The target is 3-phenylpropionate/cinnamic acid dioxygenase subunit beta from Halobacteria, possibly just one domain of it, and the binder is a 63-residue minibinder.

Target sequence: MSQRATQKSDHELHYECVSFYNHEAELLDTKELEQWLELMTEDIRYDMPLRVTRDRGSDRSEFSDEGFNYREDWSTLEARIERFQSEFAWSEDPPTRTRHFVSNVRVKDVDGDEISVKNNLLLFLAQGEEADGTTISAERHDVLRRVDGELKLAERDIRLDHTVLPMKNISVFF

Starting binder: MKIRIVKLDENRKLIFITEVDDPNDKVDYVDYYINGDYYRQFYFEGLTFEETKELLLRVVENQ

Folding the sequences together gives this model.
């Protein structure tokens, strides 16, 4: 009884998470950044720790607990979005074109209204007339929170497969 | 504010900033320059200058 009902619920929850990520990726790729921010809880924590090269055989994490590429909350994300929109309102240069490919969505835990989810992100970036694009690879460790029946992003910890971001000044979101 | 500069090579340097004097010598952020141009900033919580330098060398070593 309970196991079959749990399995059915697990499939429905997984689909709901996939739908959340498909919607998020569309908002990011179409630069609907204000709508993207509305997918987040007010207490959002959005981090990208530094990836550290460790000696062979080390049992330490490849990611720092003390060093970050990004360490953001609602107010800093909002400020970054406003800066992005202002820069393109006054610039003739088009924004960087992005394509967020989100896959391998895995629900890891459910605790009340909070769902722990991992997913893979492959982000393609193209700027201007350049023939080649840039690819960024990461695993995202998310907490989604159900708020009034809707999933919202409460935590995102972005685990890059790169030690240094491969672009100089990226006005993109992960 | 305390500032320390570490040249990585002819083309790259790190500038370590402690915004408020701290007896534990903790670094708040580091600016990374490549070929004289600002590249990006890294943020830190609870690391000394030497600890931050050691960590960043393992981050940027292969760049």

The structures and the outcomes below are all computed, not measured: each reported effect rests on an interface score from a structure prediction model.

### F42R with F44V

This design put arginine at 42 and valine at 44, both on the binder's strand 4. It was a much poorer predicted binder than the starting design, so neither swap was kept. In the starting design, F42 packed on target L50, and F44 packed on L50 and G67. With the swaps in place, the model found no reliable position for either new side chain. A likely reason is that R42 brought a charge to a greasy contact while V44 offered less surface, but the pair can't be separated.

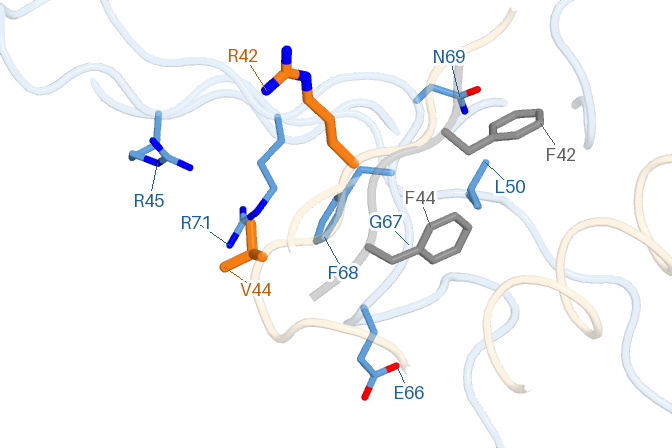
F42R and F44V laid onto the earlier design's pose, old side chains gray and new ones orange, with target residues including L50, G67 and F68 in blue. These views use one predicted model apiece and draw its polar contacts as dashes; the text counts only contacts that most of the models share.

### F42P, L55Q and R58F

Here proline went in at 42 on strand 4, and glutamine at 55 and phenylalanine at 58 on helix 1. The modelled interaction got much weaker, and the starting design remained the incumbent. The old L55 packed on target L50 and V52. R58 packed on V52, hydrogen-bonded with T53 and formed a salt bridge with D55. None of the three replacements had a dependable modelled placement. F58 can't form that salt bridge and Q55 is more polar than leucine, which may both have hurt, though proline in a strand is also a plausible culprit.

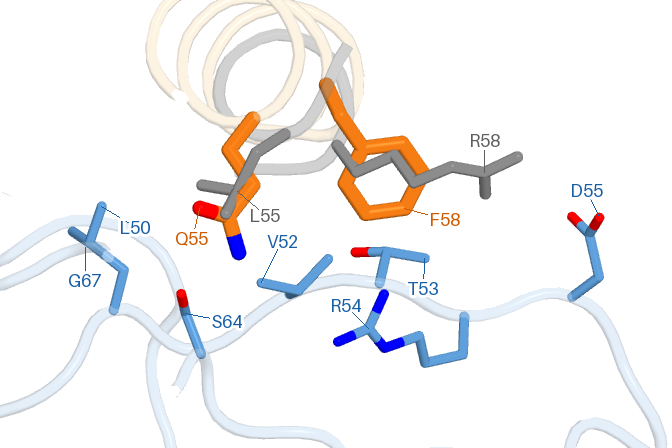
R58F and L55Q laid onto the earlier design's pose, with target residues including L50, V52, T53 and D55 drawn.

### R40Q with F44M

Both swaps sit on strand 4, glutamine for arginine at 40 and methionine for phenylalanine at 44. Predicted binding was improved, and this design became the incumbent, carrying both forward. R40 had packed on target L165 and used its side chain to hydrogen-bond to the backbone of M167. Q40 kept the L165 contact and hydrogen-bonded to the N69 side chain instead. M44 still packed on G67 but gave up L50. Nearby, Y38 now packed on N169, Y39 gained a backbone pairing with N169, and L55 reached S64. The new polar contact from Q40 probably helped, but how much each swap contributed is unknown.

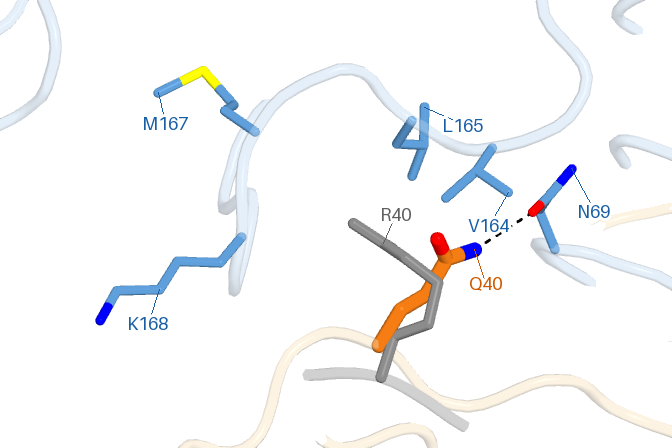
R40Q, with target residues including N69, L165 and M167 drawn.

### Y38F with L55F

The next design placed phenylalanine at 38 on strand 4 and at 55 on helix 1. It was a poorer predicted binder, so the incumbent stood. F38 still packed on target N169, as Y38 had. F55 kept V52 and S64 and added L50 and G67, so it touched more of the target than leucine did. Its helix neighbours lost out, however: R58 no longer packed on V52, and V59 lost both its L50 contact and its backbone hydrogen bond to T163. One reading is that the bulkier ring at 55 disturbed the rest of the helix contact.

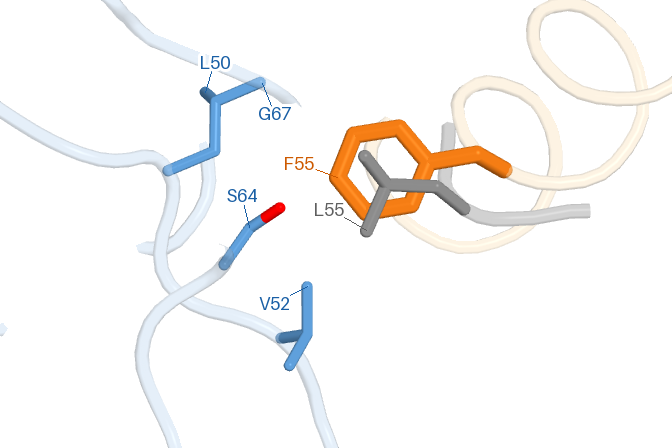
L55F, with target residues L50, V52, S64 and G67 drawn.

### Y43F, L55V and N62S

These swaps covered strand 4 (43), helix 1 (55) and the loop after it (62). The modelled interaction got weaker, and nothing was carried forward. Y43 had paired backbone to backbone with target F68 and packed on F68, N69 and Y70. F43 kept the pairing but packed only on N69. V55 made just slight contact with V52 and S64, where L55 had packed properly. Residue 62 was marginal both before and after. The smaller side chain at 55 is a reasonable suspect, though the lost packing at 43 could matter as well.

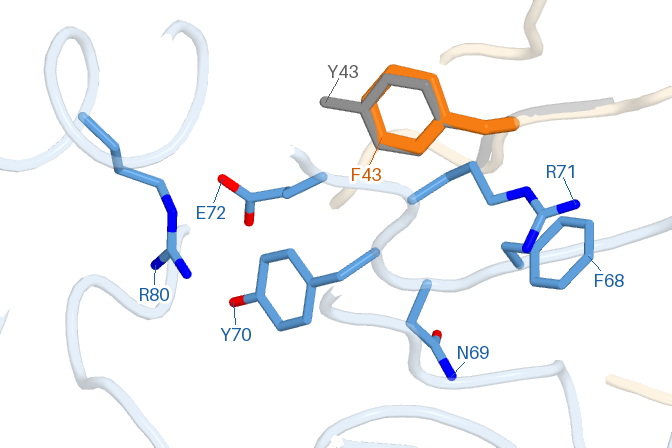
Y43F, with target residues including F68, N69, Y70 and R80 drawn.

### D37R, F42W and L55S

Arginine replaced aspartate at 37, tryptophan replaced phenylalanine at 42, and serine replaced leucine at 55. Predicted binding was greatly reduced, so the incumbent kept its place. D37, on strand 4, had formed a salt bridge with target K168. F42 had packed on L50, and L55 on V52 and S64. The model could not place any of the three new side chains with assurance. Putting a positive charge at 37, opposite a lysine, may well be part of the problem, and this result alone says little about tryptophan at 42.

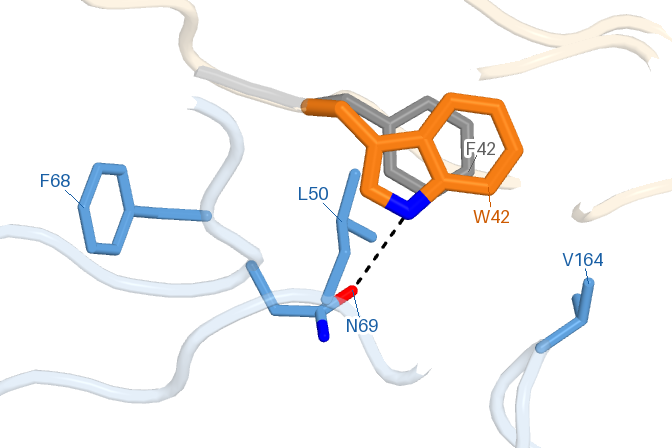
F42W, with target residues L50, F68, N69 and V164 drawn.

### L47H with R58K

Histidine replaced leucine at 47, in the loop after strand 4, and lysine replaced arginine at 58 on helix 1. This was a much poorer predicted binder, and both swaps were dropped. H47 still packed on target E66, as L47 had. K58 kept its packing on V52 and gained backbone hydrogen bonds with T53, but the salt bridge to D55 was gone. L55 also lost its contact with V52. These changes look modest beside so large a drop, and the contacts don't really explain it.

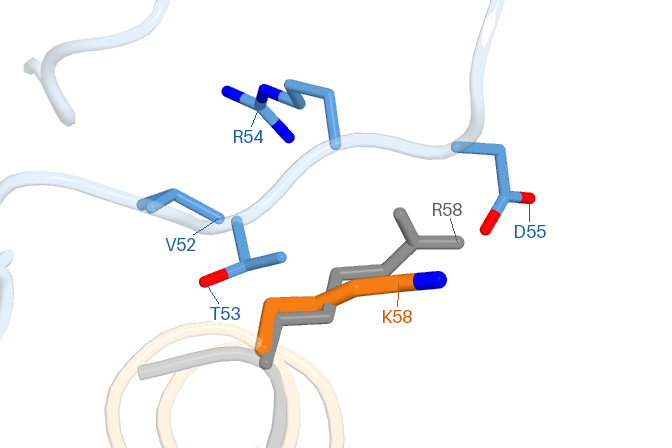
R58K, with target residues V52, T53, R54 and D55 drawn.

### D37W with E45D

Both swaps are on strand 4: tryptophan at 37 and aspartate at 45. The design's predicted binding was reduced, and the incumbent survived. W37 found no lasting contact, so the D37 salt bridge with target K168 disappeared. D45 did better, keeping its backbone pairing with E66 and its salt bridge with R71, though it no longer packed on F68. R58 also lost its packing on V52. Losing the negative charge at 37 is the clearest change and may explain the result, with the shorter acid at 45 a possible contributor.

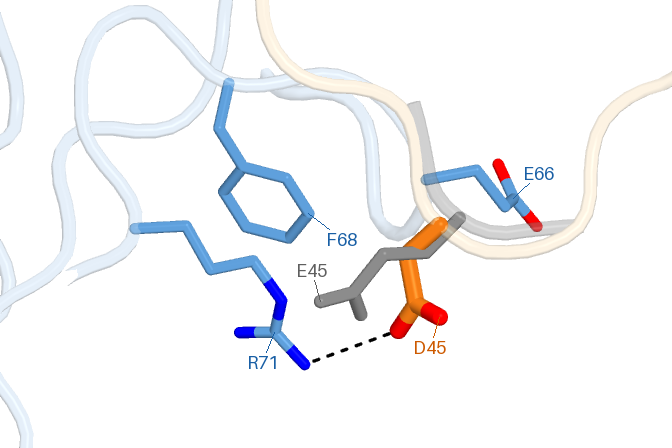
E45D, with target residues E66, F68 and R71 drawn.

### R58M with Q63I

Methionine went in at 58 on helix 1 and isoleucine at 63 near the binder's C-terminus. Predicted binding was essentially unchanged, so the incumbent was retained. M58 still packed on target V52 and gained backbone hydrogen bonds with T53, while the salt bridge between R58 and D55 was lost. Q63 had packed on V164, and I63 had no stable contact. Perhaps the retained packing made up for the missing charge. Either way, this pair shows that a positive charge at 58 isn't strictly required in the model.

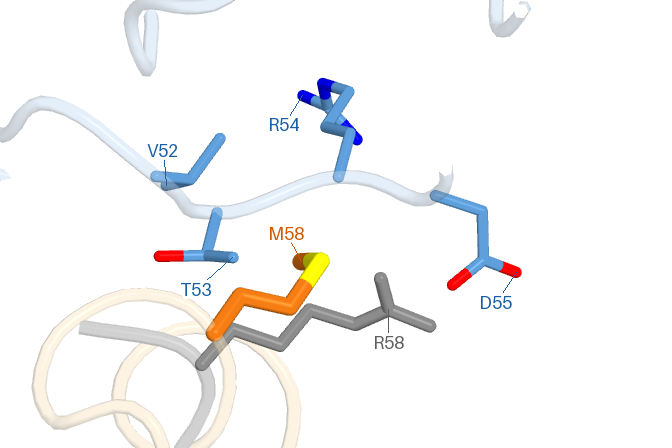
R58M, with target residues V52, T53, R54 and D55 drawn.

### Y39P, Q40H and V60I

Proline replaced tyrosine at 39 and histidine replaced glutamine at 40, both on strand 4, while isoleucine replaced valine at 60 on helix 1. The modelled interaction became far weaker, and none of the swaps was kept. Y39 had been busy: it packed on target V164, M167 and K168, its side chain hydrogen-bonded to the backbone of L165 and M167, and its backbone paired with N169. Q40 had bonded to N69 and packed on L165, while V60 only grazed V164. All three replacements lacked a trustworthy placement. Proline has no backbone N–H and fits poorly in strands, so it is the likeliest cause.

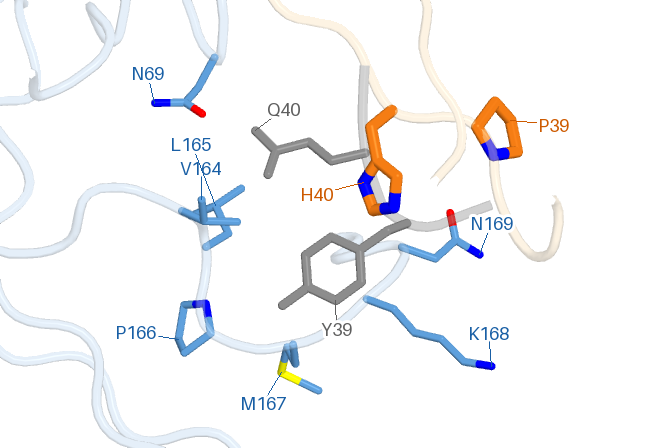
Y39P and Q40H laid onto the earlier design's pose, with target residues including N69, L165, M167 and N169 drawn.

### Y38T with Y43V

This design replaced two strand 4 tyrosines, with threonine at 38 and valine at 43. It was a much poorer predicted binder, leaving the incumbent in place. Y38 had packed on target N169. Y43 had packed on F68, N69 and Y70 while pairing with F68 through the backbone. Neither new residue was placed convincingly. Both are much smaller and lack an aromatic ring, so lost packing surface is a sensible inference, but the two positions can't be judged separately.

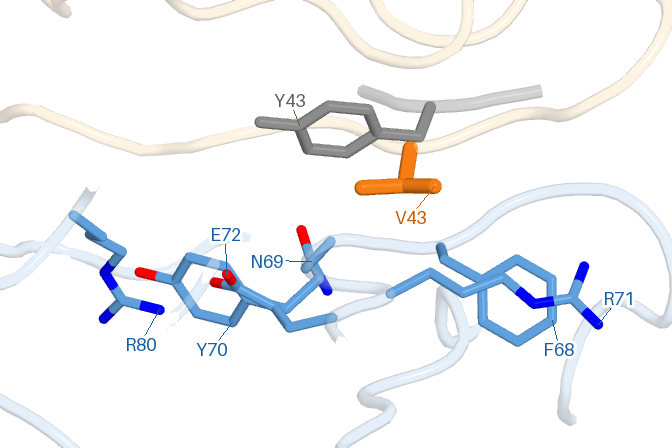
Y43V, with target residues including F68, N69, Y70 and R71 drawn.

### Y39L, Q41L and L55V

Leucine went in at 39 and 41 on strand 4, and valine at 55 on helix 1. Predicted binding fell sharply, and the incumbent was unchanged. At stake were Y39's packing and hydrogen bonds along target residues 164 to 169, and L55's packing on V52 and S64. Q41 had made only faint contact with F68 and N69. No replacement had a clear modelled position. Leucine at 39 lacks both the ring and the hydroxyl of tyrosine, which may have contributed, but three swaps at once leave the cause open.

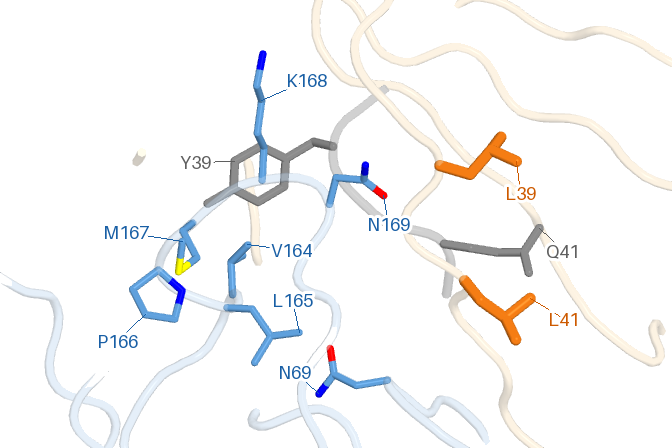
Y39L and Q41L laid onto the earlier design's pose, with target residues including V164, L165, M167 and N169 drawn.

### Y38F, L55I and V59M

Phenylalanine returned at 38 on strand 4, this time with isoleucine at 55 and methionine at 59 on helix 1. This was a poorer predicted binder, and the incumbent held on. F38 made only passing contact with target K168, where Y38 had packed on N169. I55 kept V52 but lost S64. M59 still packed on L50 and V52, but lost its T163 packing and the backbone hydrogen bond there. R58 no longer packed on V52 either. The losses are spread across the interface, so no single swap can be blamed.

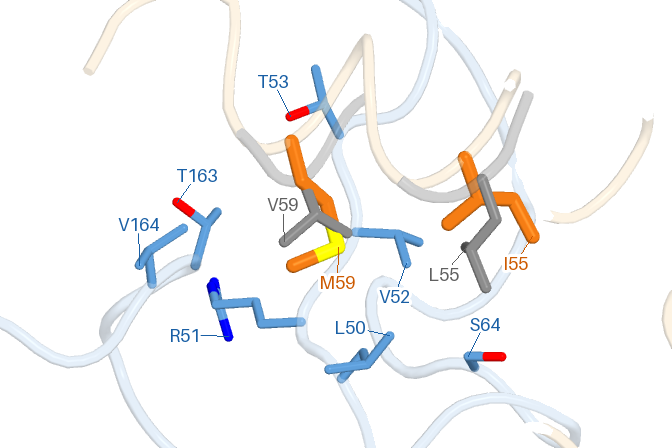
V59M and L55I, with target residues including L50, V52, S64 and T163 drawn.

### Y39F, F42W and E61K

Phenylalanine replaced tyrosine at 39 and tryptophan replaced phenylalanine at 42, both on strand 4, and lysine replaced glutamate at 61 on helix 1. The modelled interaction got stronger, and all three swaps joined the new incumbent. F39 still packed on target V164 and M167, but lost the K168 contact and the hydrogen bonds of Y39. W42 packed on L50, N69 and V164 and hydrogen-bonded to N69, where F42 had reached only L50. K61 packed on T53, while E61 had touched nothing steadily. Q40 traded its N69 and L165 contacts for a side-chain hydrogen bond to the backbone of M167, and Y38 lost N169. The larger aromatic at 42 plausibly outweighed the losses, though the swaps were never tested apart.

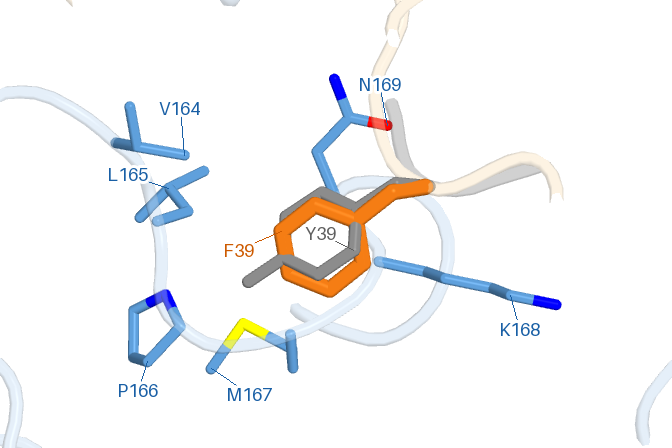
Y39F, with target residues including V164, L165, M167 and N169 drawn.

### Y43F with M44F

Two neighbours on strand 4 became phenylalanine, which at 44 restored the original residue. Predicted binding stayed about the same, so the incumbent was not replaced. F43 kept its backbone pairing with target F68 but lost its packing on N69. F44 packed on G67, as M44 had, and also regained L50. A small loss at 43 may have been balanced by the larger side chain at 44. In this context, the pair gives no sign that methionine at 44 is better than phenylalanine.

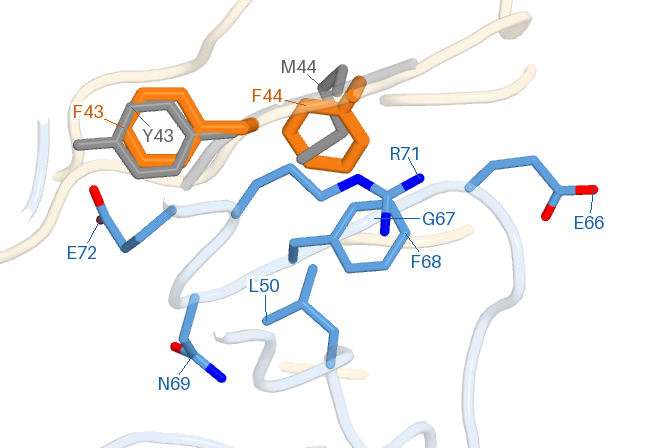
Y43F and M44F, with target residues including L50, G67, F68 and N69 drawn.

### F39V, E45Y and N62S

Valine replaced phenylalanine at 39 and tyrosine replaced glutamate at 45, both on strand 4, with serine at 62 in the loop. The design was a far poorer predicted binder, and the incumbent stayed. V39 packed on target K168 but lost V164 and M167. Y45 kept the backbone pairing with E66 and packed on E66, F68 and R71, yet it could not keep the salt bridge with R71. Q40 went back to N69 and L165, and S62 made only slight contact with T163. The missing charge at 45 and the smaller side chain at 39 are both credible reasons.

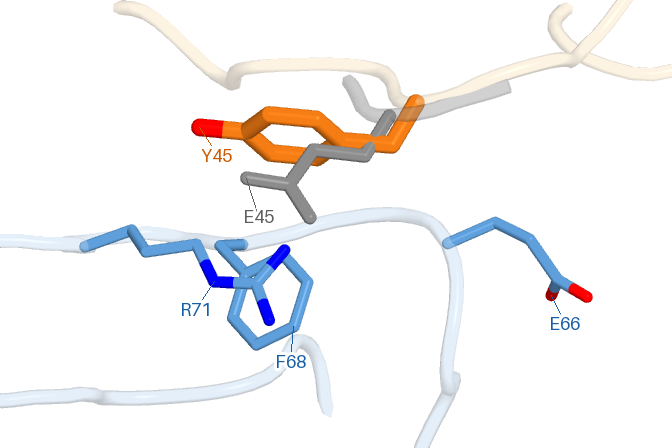
E45Y, with target residues E66, F68 and R71 drawn.

### Y38L with Q41E

Leucine went in at 38 and glutamate at 41, both on strand 4. This was a better predicted binder, and it became the incumbent with both swaps on board. L38 made only light contact with target R83 and K168, much as Y38 had with K168. The bigger change was at 41: Q41 had merely brushed F68 and N69, whereas E41 formed a salt bridge with R83 and a backbone hydrogen bond to N169. Q40 also packed on V164. Matching R83 with a negative charge is the likely source of the gain, though L38 was never tried without E41.

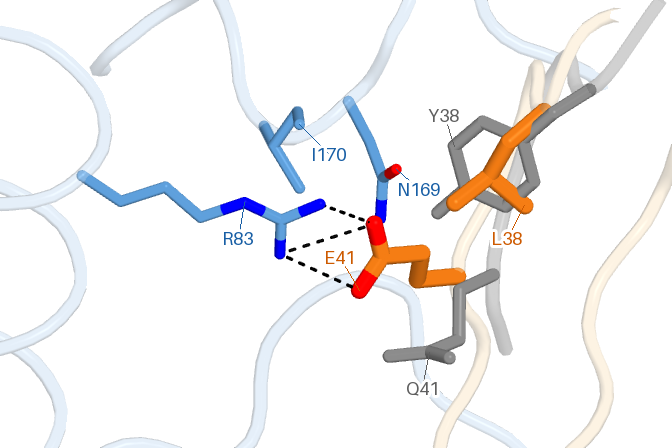
Q41E and Y38L, with target residues R83, N169 and I170 drawn.

### E41D with R58Y

Aspartate replaced glutamate at 41 on strand 4, and tyrosine replaced arginine at 58 on helix 1. The modelled interaction was much weaker, and the incumbent was kept. D41 held on to the backbone hydrogen bond to target N169 and added one from its side chain, but lost the salt bridge with R83. Y58 packed on T53, giving up V52, the side-chain hydrogen bond to the T53 backbone and the salt bridge with D55. L55 lost V52 and S64, and Q40 lost V164. Aspartate has the same charge as glutamate but is shorter, which may be why R83 was lost. The damage on the helix could matter just as much.

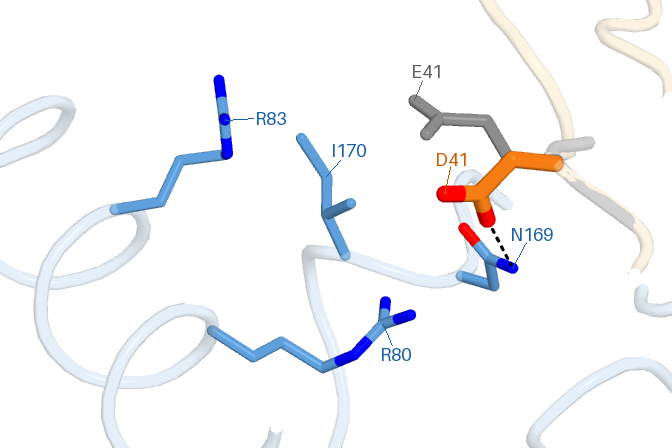
E41D, with target residues R80, R83, N169 and I170 drawn.

### The best design and what this target wants

The overall best was the design with Y38L and Q41E added, which also carried R40Q, F44M, Y39F, F42W and E61K.

Final binder: MKIRIVKLDENRKLIFITEVDDPNDKVDYVDYYINGDLFQEWYMEGLTFEETKELLLRVVKNQ

It was a far better predicted binder than the starting design. Its strand 4 runs along target residues 66 to 69 and 164 to 169, while helix 1 covers V52 to D55, S64 and T163.

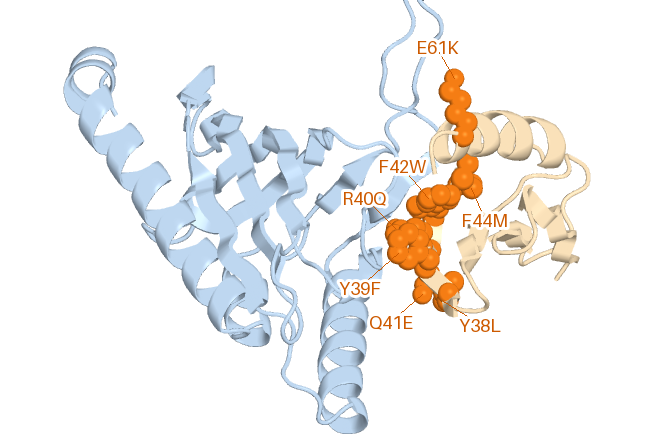
The whole final complex, target pale blue and binder pale orange, with the side chains that differ from the start shown as orange spheres.

On strand 4, the predictions favor a large aromatic at 42, near target L50, N69 and V164. Tryptophan is in the best design, although it also appeared in a failed combination, and arginine and proline both came with large losses. Position 39 suits an aromatic: phenylalanine was carried forward, while proline, leucine and valine all appeared in much weaker designs. At 43, keep an aromatic; phenylalanine was tolerated in one pairing, and valine sat in a poor one. Position 44 accepts methionine or phenylalanine.

Charge matters too. Glutamate at 41 can pair with target R83, and glutamate at 45 with R71; shortening or replacing either coincided with losses. A negative charge at 37 is also worth keeping near K168, though its salt bridge isn't among the final contacts. Glutamine at 40 fits the polar edge around N69 and M167.

On helix 1, leucine at 55 is the safest choice: every replacement, larger, smaller or more polar, came with a loss, though never alone. At 58, arginine can reach both T53 and D55. Methionine was tolerated there, while phenylalanine, lysine and tyrosine all came in much weaker combinations. Valine at 59 looks worth leaving alone.

Above all, avoid proline in the strand, a positive charge facing K168, and small side chains where aromatics pack. Most of these swaps were tested in company, so treat each lesson as a strong hint from the model, not as proof.